The target was ribose 1,5-bisphosphate isomerase, or possibly one domain of it, with this sequence: MVRLRSPKPLQASHTSKIFEDIVLREENRIAGIVVNWTPVESLPRQITCVDPVALEARAVIDATGHDANVVKKLEERGMIKTKGFGAMWVERAEDLIVEYSGEVHPGLFACGMAVSTTYGLPRTGPTFGAMLLSEKKVADEVLKKLR

The starting design was a 71-residue minibinder: GPNYTEEDVEEIEAMVEEGGMPIIELQSAEDDVVFVEVLEELLRRFEEEGDEEKLSLLMSFMNNTIIVPQQ

The predicted pose of the binder on its target:
């Protein structure tokens, strides 16, 4: 097994924020996202208007399921045309999701059921196997691209 | 051995149990590979435990957006 980094803990964080928009750079490359606060009661009372925050990124991975939130934002801007997910009865649907997972636009990757929405693939419903295989494929591709 | 530690698993499990549709900020592309390995291990543990609530939370957690930062 190849050791990917020194023996430090995985450092991941998540936010109580939601996706609002994409960040673009040269040649319409996706270079990040804009997020806003989740509308929850846990926010301090005096915070009644919070500005969106831009998160810069070398890669953005859309795994938001059939909604394909980030891919759909590109479609709203005319940068890509999605096909919506297809019918449920094609038994190859899981293999197709993994096959089509990858970079869908410079700087933006898709995996999981977001791939089905992007390319009009048959829908299988969410399964752990297909979702994990597609996420693994994209993780490897991002790693190779970003070195 | 695995690319993750027990601390990694515990941290991600806590995120899973918080719920919601997370935006996951990683520190590197290597961390994305490790992140997927941790998800696989959580799936194995939750299935072994027969914990249907945690399996449902894990499925929802995998509906996410992952950011590999600038650097």

The site combined strands and helices. The binder's first helix lay against the target's Leu10 to His14, and its first strand paired with the target's Ser13 and Thr15. Its second and third helices covered a largely hydrophobic stretch of the target from Phe128 to Leu146, while its second strand ran along the target's Arg58 to Thr64.

Every structure and outcome here is a computed prediction, and none was tested in the lab. Each mutant was compared with the parent sequence, meaning the best design up to that point.

The first mutant, M15I in the binder's first helix, was predicted to strengthen binding. Methionine had stretched across the target's Ala12, Ser13 and His14, whereas the shorter isoleucine rested only on Ala12. Farther away, the binder's Met21 met the target's Thr64, and its Asn63 formed a backbone hydrogen bond with the target's Gly65, though some packing and a salt bridge were lost elsewhere. A compact side chain may have let the binder settle differently, but the local contacts alone did not explain the gain. This mutant became the parent sequence.

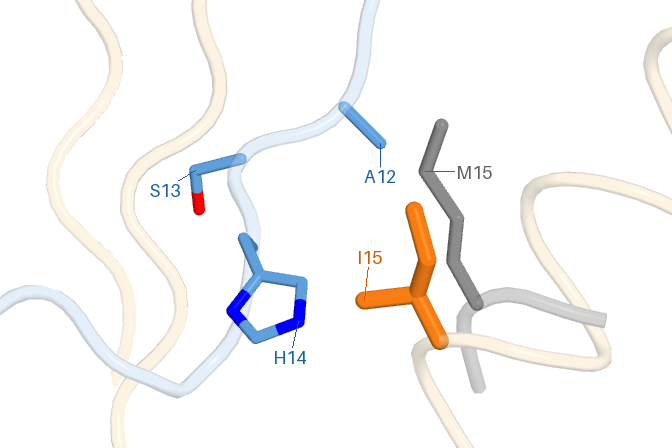
M15I beside the target's Ala12, Ser13 and His14, with the old side chain in gray, the new one in orange and target residues in blue. Each close-up shows one of several predicted models, with close polar atoms joined by dashes; only those that persist from model to model count as bonds in the text.

V33I, in the second helix, left predicted binding about the same. Valine had touched the target's Ala139, and isoleucine, one carbon larger, also reached Asp140 and Leu143. There was evidently room for the extra bulk, but filling it brought no clear benefit, and the parent sequence was retained.

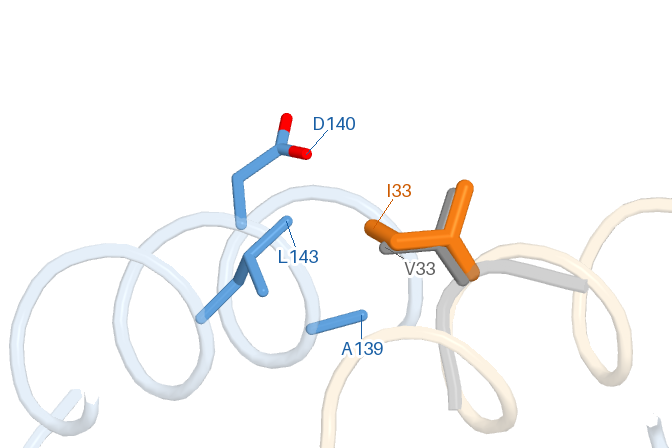
V33I with the target's Ala139, Asp140 and Leu143.

With Q27E, in the loop after the first strand, the modelled interface neither improved nor deteriorated. Glutamine had leaned against the target's Lys8, and glutamate turned that contact into a salt bridge. Charge pairs at a protein's surface often yield little because both partners must give up water, which may be why this one made no difference. It was not kept.

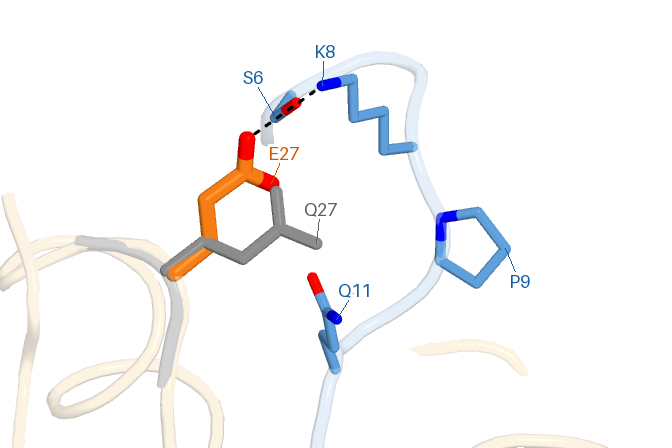
Q27E near the target's Ser6, Lys8, Pro9 and Gln11.

The substitution T65V, in the second strand, also had little effect on predicted binding and was set aside. Valine has threonine's branched shape without the hydroxyl, and it preserved the backbone hydrogen bonds to the target's Ala63 and Thr64, suggesting that the hydroxyl was dispensable. The binder did shift, giving up packing on the target's Leu10 and gaining some on Leu4.

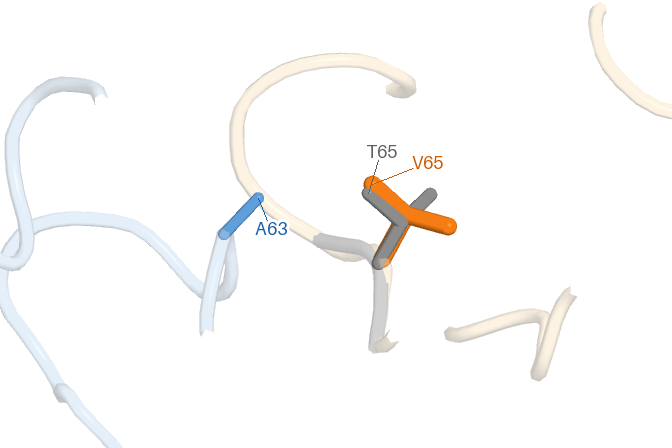
T65V next to the target's Ala63.

Predicted binding held steady for L39M in the second helix. Both leucine and methionine only grazed the target's Leu132 and Glu135, so the more flexible chain found nothing new to grip. The binder again moved off the target's Leu10, with new contacts at Leu4, Ser6 and Arg58. The parent sequence stayed as it was.

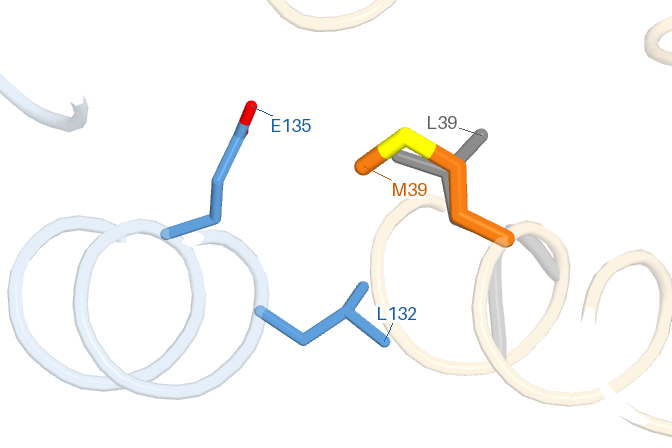
L39M with the target's Leu132 and Glu135.

A29T, at the start of the second helix, made no appreciable difference to the modelled interface. Alanine had sat against the target's Val142 and Leu143, and threonine extended the contact to Leu146. Bringing a hydroxyl to such a greasy patch may have offset the added packing. Alanine was kept.

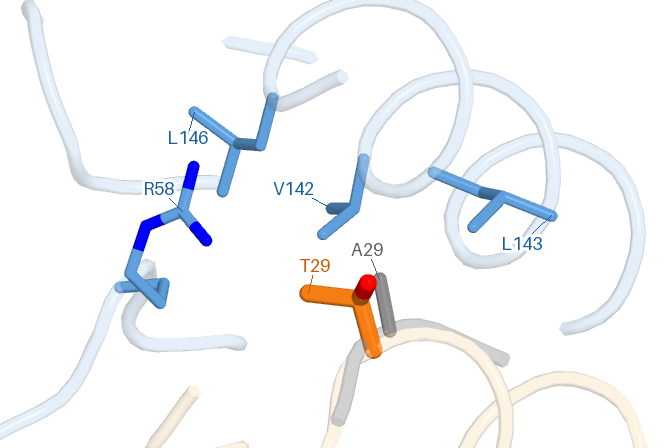
A29T among the target's Arg58, Val142, Leu143 and Leu146.

The V36L mutant was likewise predicted to bind about as well as the parent sequence, and did not replace it. In the middle of the second helix, leucine lay against the target's Glu135 and Lys136 just as valine had. The carbon stems of those charged residues seemed to accommodate either hydrophobic side chain.

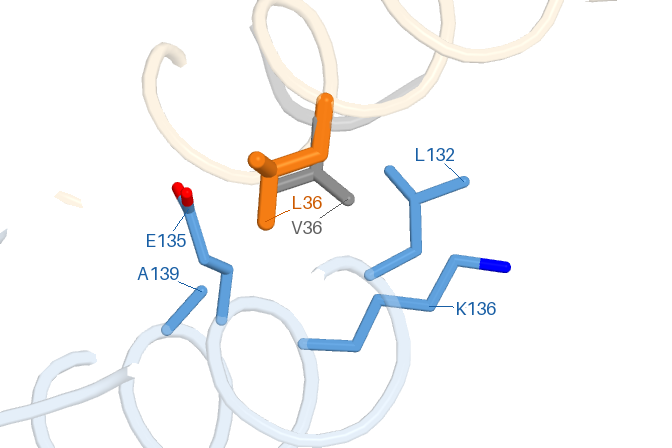
V36L beside the target's Leu132, Glu135, Lys136 and Ala139.

Shortening a first-strand side chain with E25D left predicted binding essentially unchanged. Glutamate had formed a salt bridge with the target's Lys17 and packed against Leu55. Aspartate lost the bridge and only brushed the target's Gln11 and Leu55, which implied that the charge pair contributed little. The substitution was not carried forward.

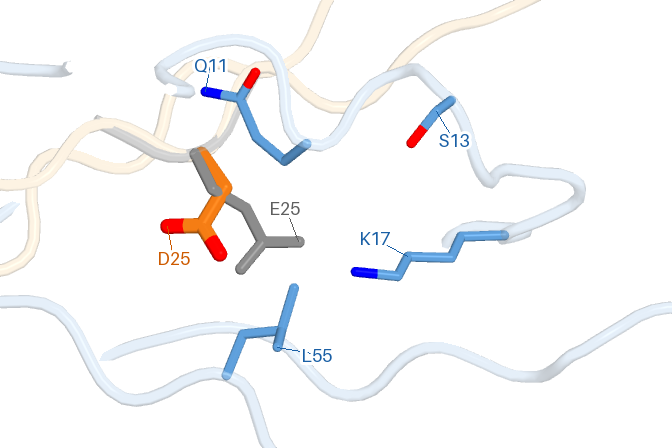
E25D with the target's Gln11, Ser13, Lys17 and Leu55.

The next mutant combined I23N, E25Y, L58W and N63G, and predicted binding was much weaker. In the first strand, Ile23 had made a backbone hydrogen bond with the target's Ser13 and packed against Lys17, Ile33 and Val35. Asparagine lost all of this, while Tyr25 left the target's Lys17 and Leu55 for Pro9 as the binder shifted. Around the end of the third helix, less changed: Trp58 kept the target's Phe128 and added Leu132, and Gly63 still hydrogen-bonded to the target's Gly65. Putting a polar residue on a hydrophobic patch at position 23 was a plausible cause, though no substitution was isolated. All four were discarded.

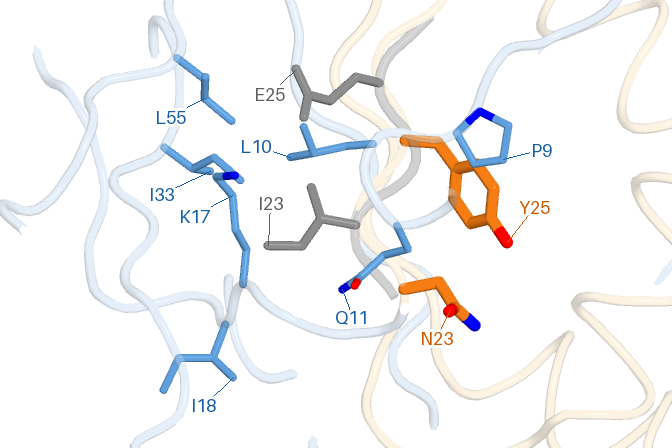
I23N and E25Y with the target's Pro9, Leu10, Gln11, Lys17, Ile18, Ile33 and Leu55.

With E30I, D31P, T65V and I67N together, the modelled interface deteriorated sharply, and the binder could not be placed with confidence. In the parent sequence, Glu30 and Asp31 had rested on the target's Leu143 and Leu10, respectively, and Ile67 had both packed on and paired with the target's Ile61. T65V had been tolerated alone, so suspicion fell on the others. Proline can disturb a helix, and asparagine is a poor stand-in for a hydrophobic strand residue, but their effects could not be separated. The mutant was dropped.

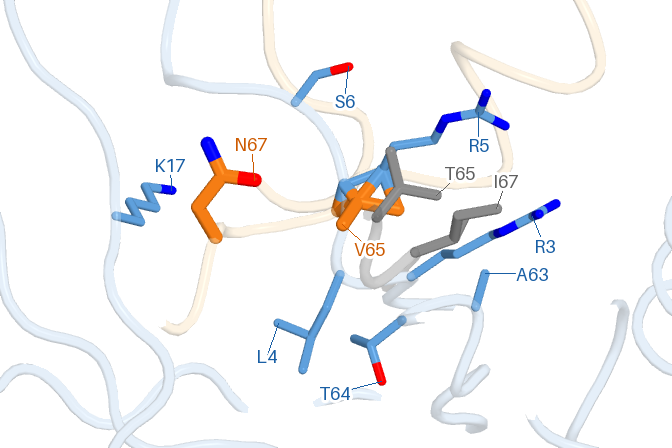
T65V and I67N, shown with the target's Arg3 to Ser6, Lys17, Ala63 and Thr64.

Combining I15K, E18D, D32E and E40D was predicted to weaken binding. The binder shifted, and Lys15 lay on the target's Leu4 instead of Ala12. In the second helix, Glu32 kept the target's Ala139 and reached Ile61, but it also came close to the target's Glu135, where like charges could repel. Asp40 still touched the target's Leu132, and neither residue at position 18 made a lasting contact. The charge clash or the loss of hydrophobic Ile15 could each have contributed, and the parent sequence stood.

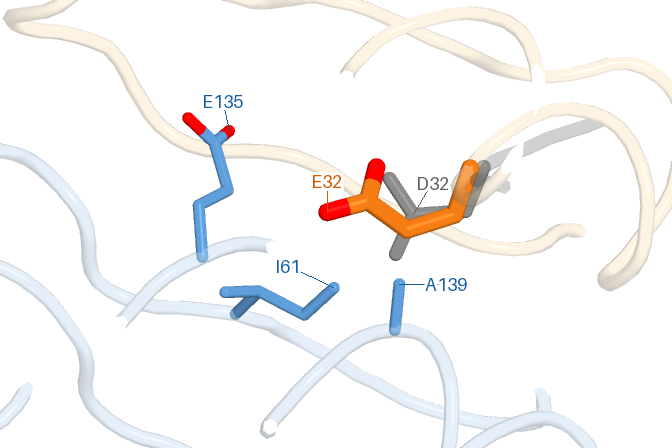
D32E near the target's Ile61, Glu135 and Ala139.

Q27T produced no real change in predicted binding and was not adopted. The shorter threonine only skimmed the target's Ser6 and Lys8, where glutamine had packed on Lys8. Together with Q27E, this suggested that the loop position accepted a range of polar side chains.

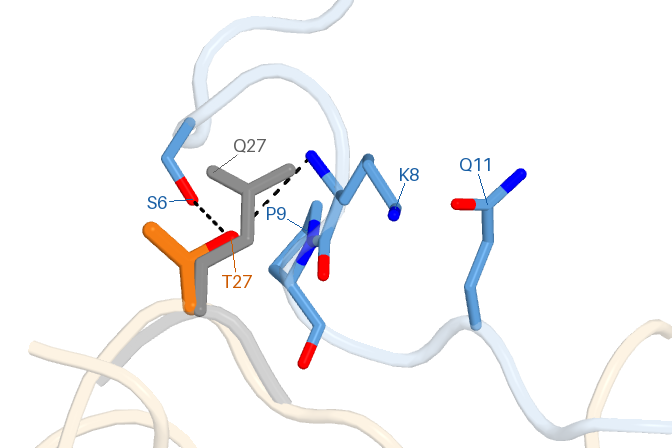
Q27T with the target's Ser6, Lys8, Pro9 and Gln11.

For V34K, in the second helix, the modelled interface was about as good as before. Valine had touched the target's Arg5, while lysine packed on Leu10 and donated a hydrogen bond to the backbone of Lys8. Its long carbon stem could apparently stand in for a hydrophobic residue while its charged tip found a partner. Valine remained in the parent sequence.

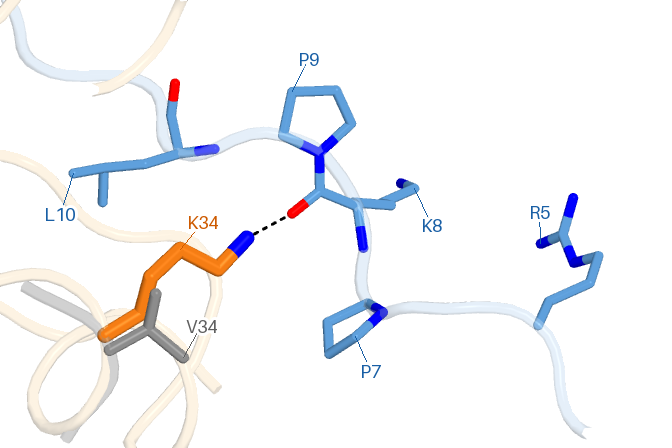
V34K beside the target's Arg5 and Pro7 to Leu10.

A mutant carrying E11K, I24E, Q27L and T65S had far weaker predicted binding, with no reliable placement on the target. The old contacts offered little explanation. Glu11 and Ile24 had only lightly touched the target around Gln11, Gln27 had already proved replaceable, and Thr65 had bound through its backbone. Glutamate and serine favor strands less than isoleucine and threonine do, so the binder's two strands may have been destabilized. None of these substitutions was kept.

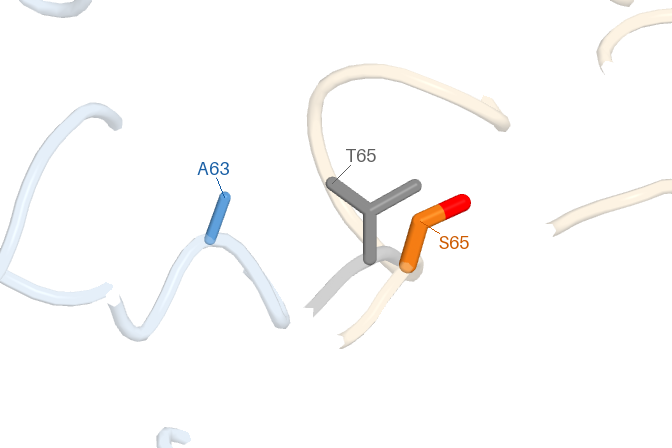
T65S beside the target's Ala63, with the mutant laid onto the parent sequence's pose.

With E25K, V33I, E37Q and P69V, predicted binding was stronger. Proline lacks the amide hydrogen needed for full strand pairing, and Pro69 had hydrogen-bonded only to the target's Arg58. Valine paired with the backbones of both Arg58 and Ala59 and packed on the target's Val142. Lys25 gave up the salt bridge to the target's Lys17 but kept Leu55 and gained a backbone hydrogen bond to Ser13, while the binder's Ile23 paired with the target's Thr15. Ile33 reached the target's Asp140 and Leu143, as it had when tried alone without benefit, and position 37 stayed clear of the target. Better pairing along both strands was a reasonable explanation, although no single substitution could be credited. This became the new parent sequence.

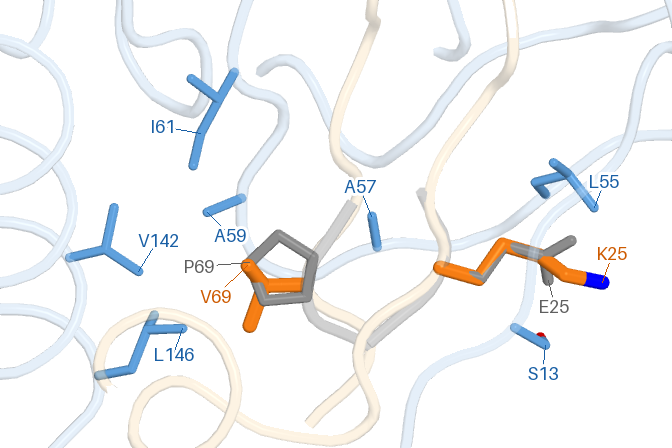
P69V and E25K with the target's Ser13, Leu55, Ala57, Ala59, Ile61, Val142 and Leu146.

Reversing a second-helix charge with E40R left predicted binding much as it was. Arginine lost glutamate's salt bridge to the target's Lys136 but still lay against Leu132. This charge pair too appeared expendable, and the parent sequence was unchanged.

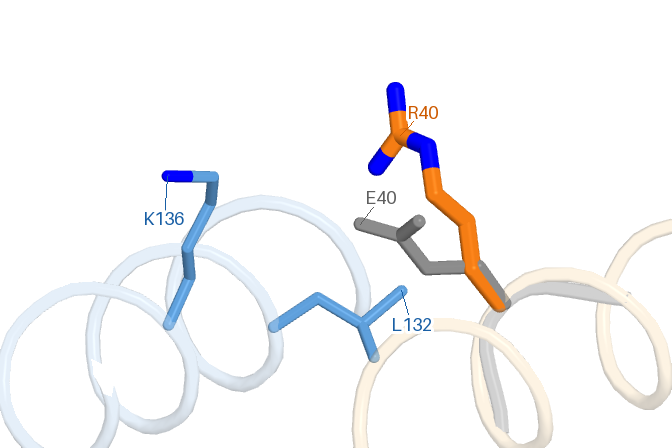
E40R with the target's Leu132 and Lys136.

K25E, Q27E, L39H and F61A together neither strengthened nor weakened predicted binding. Glu25 and Glu27 formed salt bridges with the target's Lys17 and Lys8, respectively, but backbone hydrogen bonds to the target's Ser13, Gln11 and Thr15 were lost. His39 hydrogen-bonded to the target's Glu135, and position 61 had no stable contact before or after. Gains and losses may have cancelled, and the result hinted that Lys25 was not essential. The mutant was not taken forward.

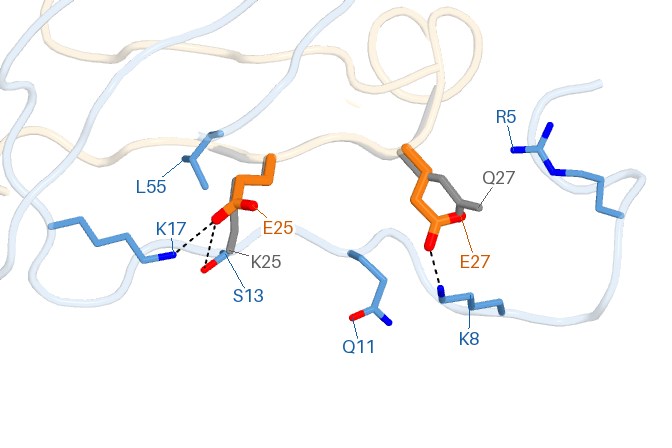
K25E and Q27E with the target's Arg5, Lys8, Gln11, Ser13, Lys17 and Leu55.

The best design therefore carried M15I, E25K, V33I, E37Q and P69V. Its predicted binding was much stronger than that of the starting design, and its interface was modelled with confidence. Its sequence was: GPNYTEEDVEEIEAIVEEGGMPIIKLQSAEDDIVFVQVLEELLRRFEEEGDEEKLSLLMSFMNNTIIVVQQ

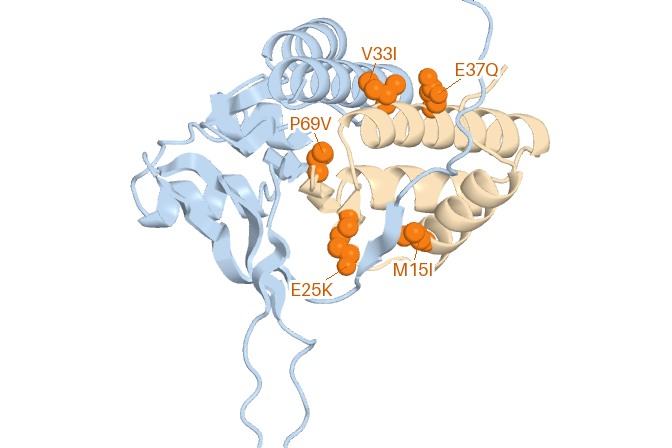
The whole final complex, with the target in pale blue, the binder in pale orange and the side chains that differ from the start as orange spheres.

For this target, the predictions favored a binder that paired backbones on two fronts: positions 23 to 27 along the target's Gln11 to Thr15, and positions 63 to 69 along its Arg58 to Gly65. They favored branched hydrophobic residues in those strands, with Ile23 on the target's Ile33 and Val35, Ile67 on its Ile61 and Val69 on its Val142, although these were never varied alone. At binder position 15, isoleucine was preferred to methionine.

The helices supplied hydrophobic cover in the models. The binder's Leu43, Leu55, Leu58, Met59 and Met62 gathered around the target's Phe128, and small to medium side chains at binder positions 29, 33 and 36 suited the target's helix from Glu135 to Leu146. Extra bulk there earned little, and salt bridges from binder positions 25, 27 and 40 appeared optional. Judging from mutants with several substitutions, the things to avoid were polar replacements for the binder's isoleucines at 15, 23, 24 and 67, proline at 31, and a longer acidic side chain at 32 reaching toward the target's Glu135.